# Fitting a nanobody to a DUF4129 protein

Target, a DUF4129 domain-containing protein from Micrococcales: MPAPLPEAVADELTRLVRRWQALPLDQALSFSAPVRALAQQYAAARHPGIPLPDLGPAVLPDQLTVVLYDALAAGDVTPAAAHADLVGLRRTLSARPNAGSRPVE

Starting nanobody: EVQLLESGGGEVQPGGSLRLSCAASGFTVSAYAMSWYRQAPGKQREWVSTINIEGSTYYAESVKGRFTISRDNAKNTLYLQMSSLRAEDTAVYYCAKSSSSFGVEPDSPELVDYWGQGTLVTVKP

The two are predicted to dock like this:
Amino acid sequence: MPAPLPEAVADELTRLVRRWQALPLDQALSFSAPVRALAQQYAAARHPGIPLPDLGPAVLPDQLTVVLYDALAAGDVTPAAAHADLVGLRRTLSARPNAGSRPVE
Amino acid sequence: EVQLLESGGGEVQPGGSLRLSCAASGFTVSAYAMSWYRQAPGKQREWVSTINIEGSTYYAESVKGRFTISRDNAKNTLYLQMSSLRAEDTAVYYCAKSSSSFGVEPDSPELVDYWGQGTLVTVKP
Repeated sequence: MPAPLPEAVADELTRLVRRWQALPLDQALSFSAPVRALAQQYAAARHPGIPLPDLGPAVLPDQLTVVLYDALAAGDVTPAAAHADLVGLRRTLSARPNAGSRPVE
Repeated sequence: EVQLLESGGGEVQPGGSLRLSCAASGFTVSAYAMSWYRQAPGKQREWVSTINIEGSTYYAESVKGRFTISRDNAKNTLYLQMSSLRAEDTAVYYCAKSSSSFGVEPDSPELVDYWGQGTLVTVKP
């Protein structure tokens, strides 16, 4: 059976998904490009040149989760690199001017 | 096999310009954080500039406004355009591939998985 995600990666993925789910739709749409870029990069070793299907912003975090899981299991990305990417992506979410940086209370 | 091949170094006068190139093979340059580092004689290697998967660029304070990092995805090549060169810019310049696409910090040498051999830039005193 596949190994579980490394704890630090799983924690950051959870934080990213929670932040994403709290976004208004217009902000989720505007942030889709960087999330898709990362998901496409993780998928590339298994599916070179094949675009990640565009299934909308509601599905995109699940798509990222699947390709990340597969890339880690295959050794295509290290846990340290994956953790750095998820932190960087979450910081990009926090920097969007329309969203403000504060979560809903 | 991953390879990074730097070129474009040489001698210039103060105030001059050079463009460094780093031709990459074995991976797609635009899919990773890519950086330039430099090492002056007798000094530790220092971070110069980074470009990430999103195209965001970052610069060390000592080069900001004078150096520009860029890439050409069709040629799979990373560039460093250097202008207003000073004697303190004299160093061996290294192209670096990160194992991550975004990077937590632009200066993350612990995440670098491949280094180029370096190209020497000499700015005459």

The site is a largely helical surface spanning target residues P34 to Q41 and A80 to R96. The binder's CDR1 and CDR2 loops mainly meet the first stretch, while CDR3 lies along the second and bridges both with F102. Numbering is sequential along each chain and follows no antibody scheme. All structures and outcomes here are computed; none is measured.

## CDR3 and the neighbouring loops

Problem: Would V104A be a gain or a loss for binding to the target?

Solution: A predicted gain, and it is carried forward. Alanine keeps valine's packing against target A84 and V87 and its backbone hydrogen bond to target R91. It adds a backbone-to-backbone hydrogen bond with A84, suggesting that a smaller side chain lets CDR3 settle closer to the helix.

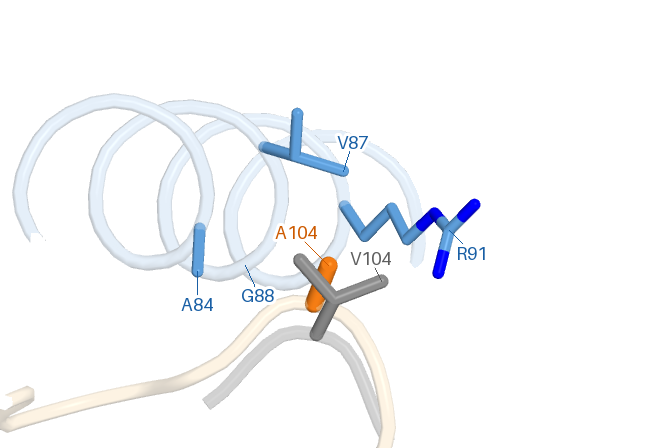
V104A beside target A84, V87, G88 and R91, with the old side chain gray, the new one orange and target residues blue. Dashes in these pictures mark polar contacts in a single prediction; a bond that most other predictions lack is treated as absent in the text.

Problem: Does Y32F/E54S leave binding unchanged?

Solution: No, predicted binding rises sharply, and both mutations join the best design so far. In CDR1, F32 rests against target Q41, to which tyrosine donates or accepts a hydrogen bond. In CDR2, S54 only grazes target P34, giving up glutamate's packing there, its hydrogen bond to T92 and its salt bridge with R96. These lost contacts do not readily explain the gain.

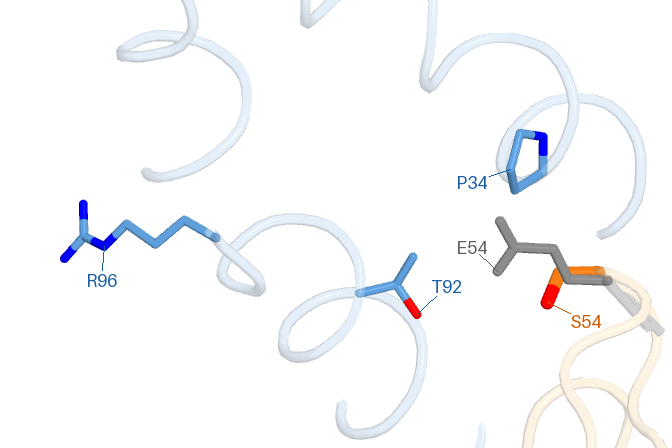
E54S beside target P34, T92 and R96.

Problem: Is S100V/F102V/A104Y worth making in the binder?

Solution: Probably not; binding is predicted to fall steeply. The binder adopts a different pose. V100 moves from target A81 to L38 and D85, V102 leaves phenylalanine's site for target Q41, Y42 and V77, and Y104 lands by target Q41, A44, A45 and D76. No single one of these CDR3 mutations can be blamed.

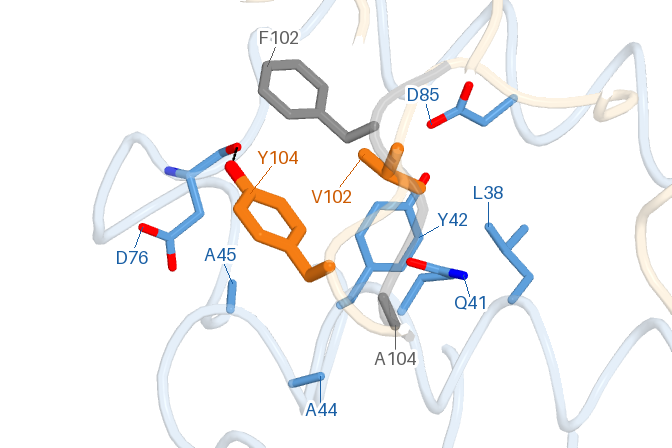
F102V and A104Y near target L38, Q41, Y42, D76 and D85, with the old binder laid onto the new pose.

Problem: Does the F32Y mutant enhance binding to the target?

Solution: No, it greatly reduces predicted binding. Restoring the hydroxyl restores the hydrogen bond to target Q41, but the pose shifts and binder G103 loses its backbone hydrogen bond to target D85. A plain aromatic ring apparently seats the binder better, which suggests that Y32F contributes to the gain from Y32F/E54S.

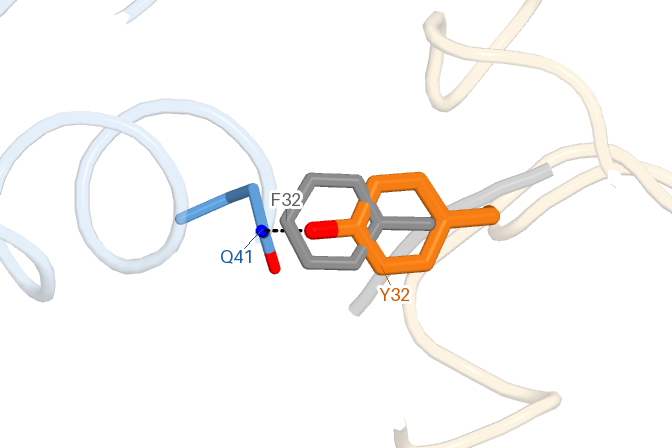
F32Y beside target Q41.

Problem: Would S54W/F102Y/E105W be a gain or a loss?

Solution: A large predicted loss. No reliable pose emerges, so the new contacts are unknown. Bulky tryptophans replace a serine near target P34 and a glutamate that forms a salt bridge with target R91, while the ring at 102 gains a hydroxyl. Crowding or the lost charge could be responsible.

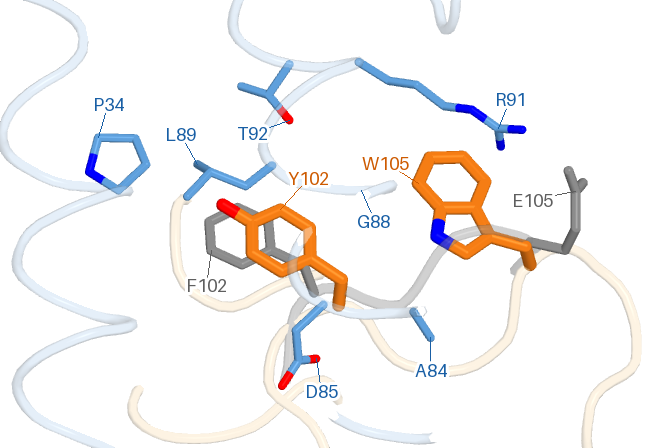
F102Y and E105W with target P34, D85, L89, R91 and T92.

Problem: Does S100E leave binding unchanged?

Solution: No, modelled binding drops sharply, and the binder cannot be placed with confidence. Its S100 sits against target A81, close to D85. Glutamate is probably too long for that space and may also be repelled by the aspartate.

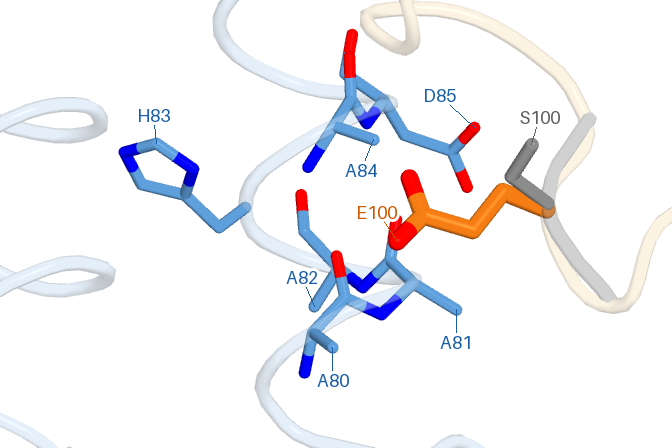
S100E laid onto the earlier design's pose, beside target A80 through D85.

Problem: What about F32I/S54R/F102Y, is it worth it?

Solution: Probably not; a large fall in binding is predicted. The mutant removes the ring facing target Q41, puts a long, charged arginine near target P34 and extends the ring at 102. Its pose is too uncertain for contacts to explain the result.

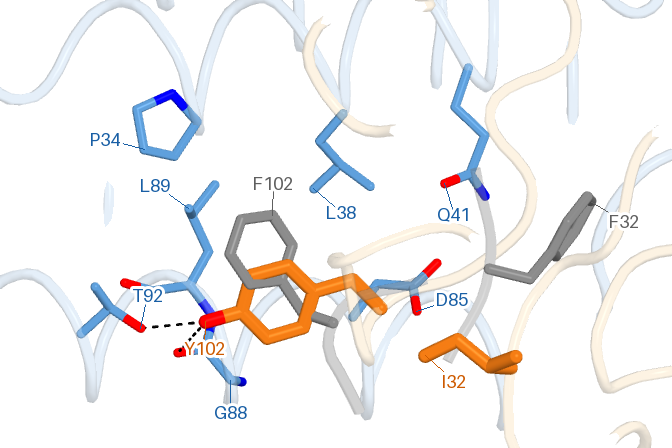
F102Y and F32I with target P34, L38, Q41, D85 and T92.

Problem: Does the S54V/F102Y/G103P mutant enhance binding?

Solution: Yes, it enhances predicted binding and becomes the best design so far. V54 packs against target P34, which serine hardly reaches. Y102 retains phenylalanine's contacts with target P34, L38, D85, G88 and L89, and adds packing and a hydrogen bond to T92. P103 gives up glycine's backbone hydrogen bond to target D85 and makes little contact, though proline may stiffen the loop.

Nearby, binder S100 gains a hydrogen bond to target D85, and A104 trades packing on target A84 for R91. The credit cannot be divided, but tyrosine is evidently tolerated at 102, which points to the accompanying mutations in the earlier F102Y losses.

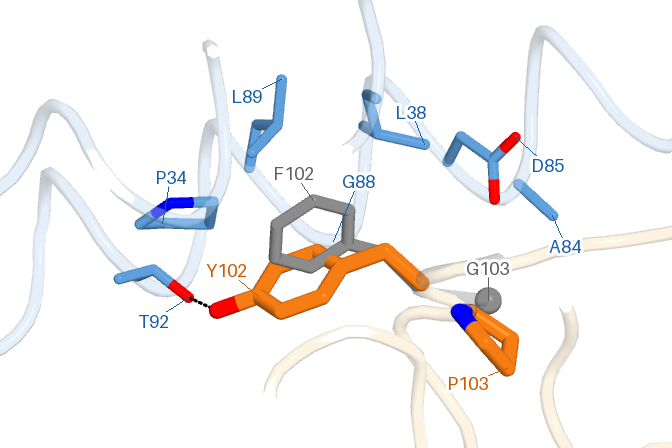
F102Y and G103P with target P34, L38, A84, D85 and T92.

## Around the rim of the site

Problem: Would A31Y/E105Y be a gain or a loss for binding?

Solution: A predicted loss. In CDR1, Y31 lies against target Q41 and A44, where alanine only brushes Q41. Y105 keeps contact with target R91 but cannot form glutamate's salt bridge. Despite added contacts elsewhere, binder S100 and Y102 lose some packing and A104 loses its backbone bond with target A84. The extra aromatic surface seems not to repay these costs.

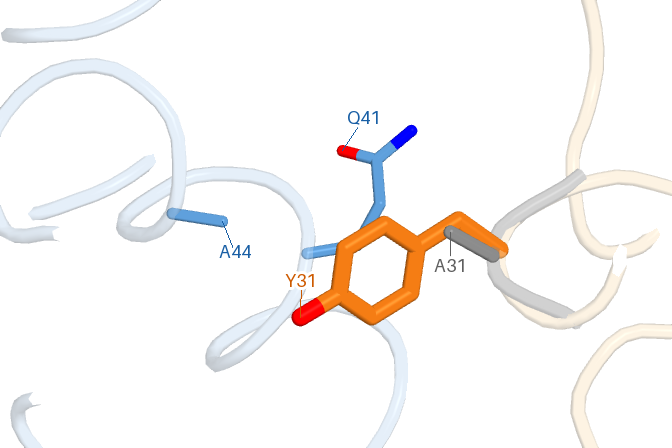
A31Y beside target Q41 and A44.

Problem: Does F32L/L111I leave binding unchanged?

Solution: No, computed binding goes down a long way. L32 scarcely reaches target Q41, and I111 in CDR3 exchanges packing on target A80 for a glancing contact with A84. Binder Y102 also loses packing against target L38 and D85. Both replacements remain hydrophobic, so shape and reach probably matter at one or both positions.

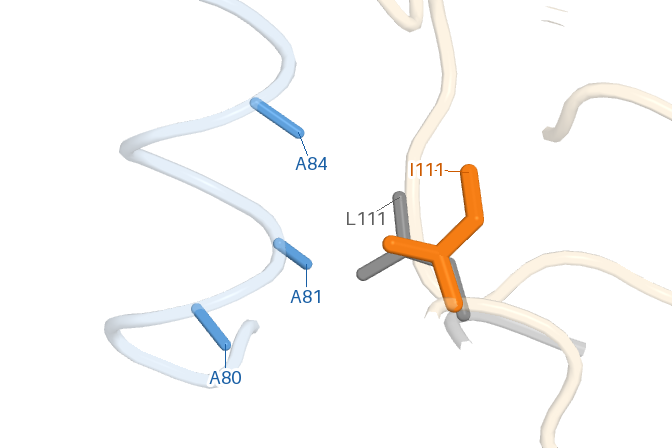
L111I beside target A80, A81 and A84.

## CDR3 along the helix, and CDR2 beside it

Problem: Is Y102Q/A104K worth making?

Solution: Probably not; binding is expected to fall steeply, and no dependable pose is found. Glutamine lacks the broad ring that bridges the target helices, while lysine brings length and positive charge close to target R91. Either could unseat CDR3.

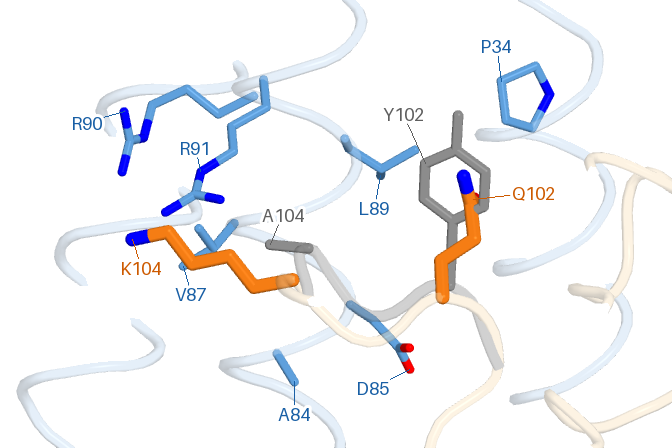
Y102Q and A104K laid onto the earlier design's pose, near target P34, D85, V87, L89 and R91.

Problem: Does the Y102F/A104P mutant enhance binding?

Solution: No, it reduces predicted binding. F102 loses the hydrogen bond to target T92 and the packing on P34, L38 and T92. P104 rests against target A84, V87 and R91, but the backbone bond with A84 disappears, plausibly because proline has no amide hydrogen to donate. Binder L111 also slides from target A80 to A84.

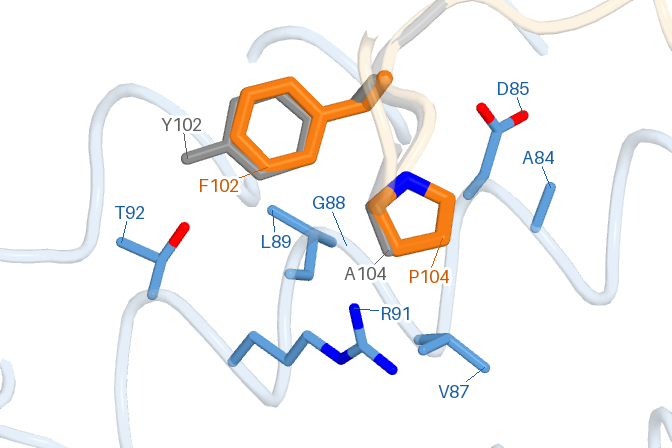
Y102F and A104P with target A84, D85, V87, R91 and T92.

Problem: Would Y102F/A104P/L111Y be a gain or a loss?

Solution: A large predicted loss. The hydrogen bonds to target T92 and A84 are again missing, although F102 keeps its contacts with target P34 and L38. Y111 meets target A84 instead of A80, and binder S100 comes away from target A81. Since only L111Y distinguishes this mutant from the previous one, the deeper loss suggests that tyrosine fits poorly at 111.

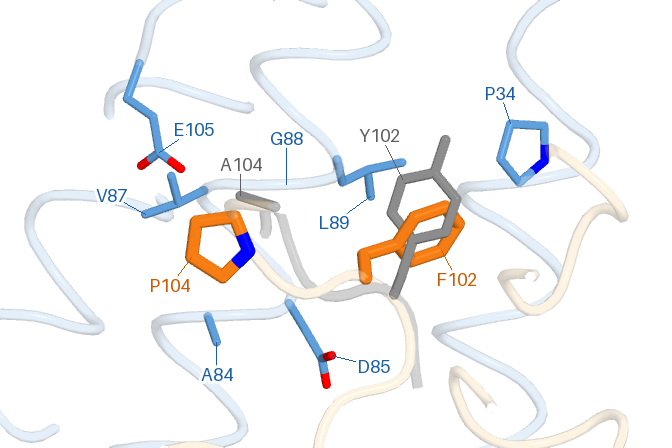
Y102F and A104P with target P34, A84, D85, V87 and L89.

Problem: Does V54A/S99R leave binding unchanged?

Solution: No, predicted binding goes down. A54 still contacts target P34, with less hydrophobic surface to offer than valine. In CDR3, R99 merely skims target T78 and A81, adding little to serine's faint contact with A81. Binder Y102 loses its packing on target L38, but the contacts do not show which mutation is responsible.

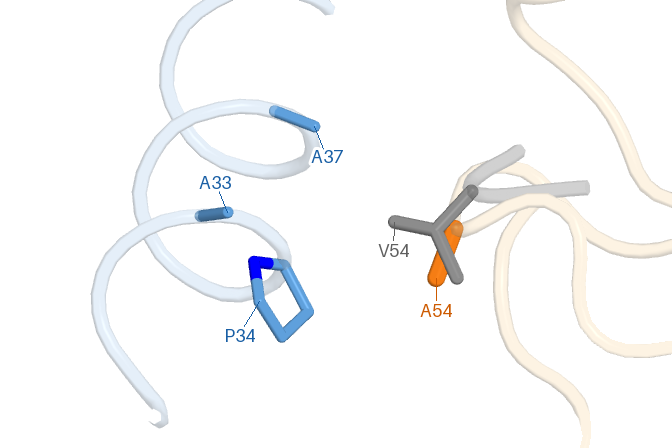
V54A beside target A33, P34 and A37.

Problem: What about S100V on its own, is it worth it?

Solution: Probably not; a large drop in binding is predicted, with no trustworthy pose. Valine cannot make serine's side-chain hydrogen bond to target D85, and its branching may crowd target A81. Together with S100E, this suggests that the position needs a side chain that is both small and polar.

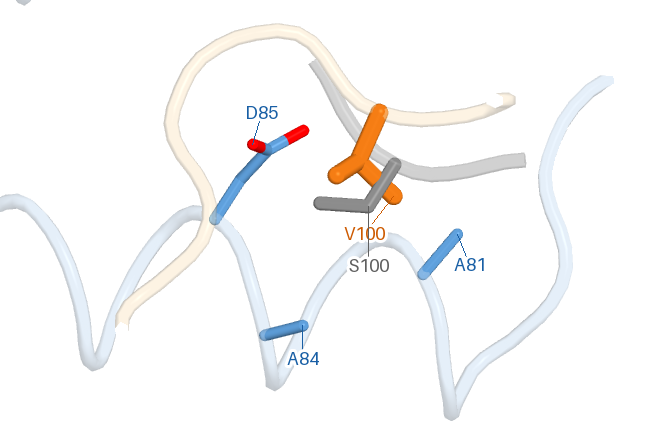
S100V beside target A81, A84 and D85.

Problem: Does the F32N/S100F mutant enhance binding?

Solution: No, it greatly reduces modelled binding and leaves the pose unresolved. Asparagine removes the ring against target Q41, while phenylalanine puts a ring where serine fits beside target A81 and D85. Both positions are sensitive in single mutants, so either change could account for the loss.

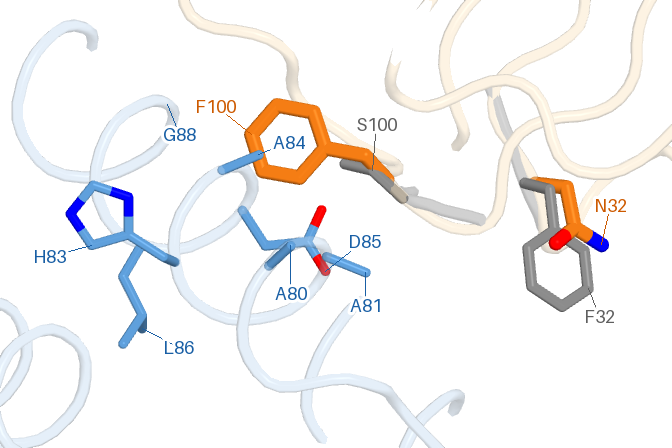
S100F and F32N laid onto the earlier design's pose, with target A80, A81, A84 and D85.

Problem: Would A104L be a gain or a loss for binding?

Solution: A large predicted loss. Leucine still touches target V87 and R91, but the backbone bond with target A84 is gone. Binder Y102 also loses packing on target L38 and D85, and binder E105 loses its salt bridge with target R91. As with the starting valine, a larger side chain seems to hold the loop off the helix.

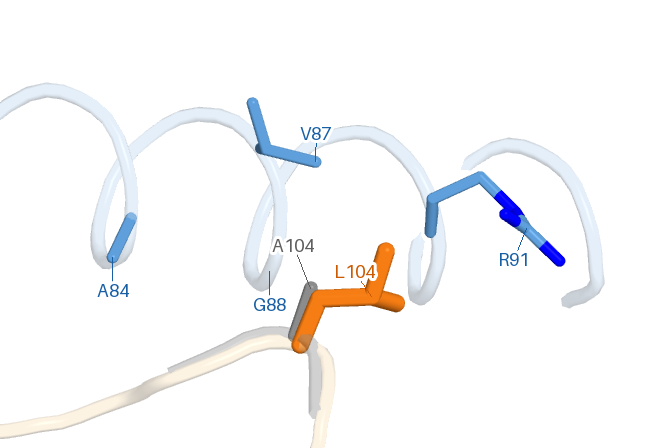
A104L beside target A84, V87, G88 and R91.

## The whole interface

The best design overall comes from the S54V/F102Y/G103P mutant. Relative to the start it carries Y32F/E54V/F102Y/G103P/V104A, and it is predicted to bind far better, with a confidently modelled interface.

Its sequence: EVQLLESGGGEVQPGGSLRLSCAASGFTVSAFAMSWYRQAPGKQREWVSTINIVGSTYYAESVKGRFTISRDNAKNTLYLQMSSLRAEDTAVYYCAKSSSSYPAEPDSPELVDYWGQGTLVTVKP

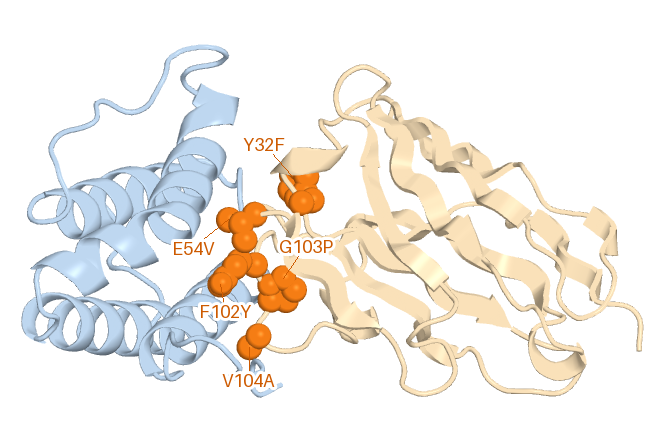
The final complex, with the target pale blue, the binder pale orange and side chains that differ from the start as orange spheres.

The predictions favor a CDR3 that lies close along the target helix from A80 to T92. At its centre is an aromatic ring at binder position 102, bridging both helices, with tyrosine also bonding to target T92. Small residues flank it: S100 bonds to target D85, as does the backbone of S101, and A104 allows a backbone bond with target A84. Binder E105 pairs with target R91, and L111 covers target A80. In the other loops, the favored design sets F32 against target Q41, I53 against A37 and Q41, and V54 against P34. V54, Y102 and P103 are supported only as a group.

The predictions argue most directly against larger side chains at binder positions 100 and 104 and against tyrosine at 32 or 111. Combined mutants also caution against removing the ring at 32 or 102, or the negative charge at 105. An added contact at the rim is not expected to help if it disturbs the close fit of CDR3.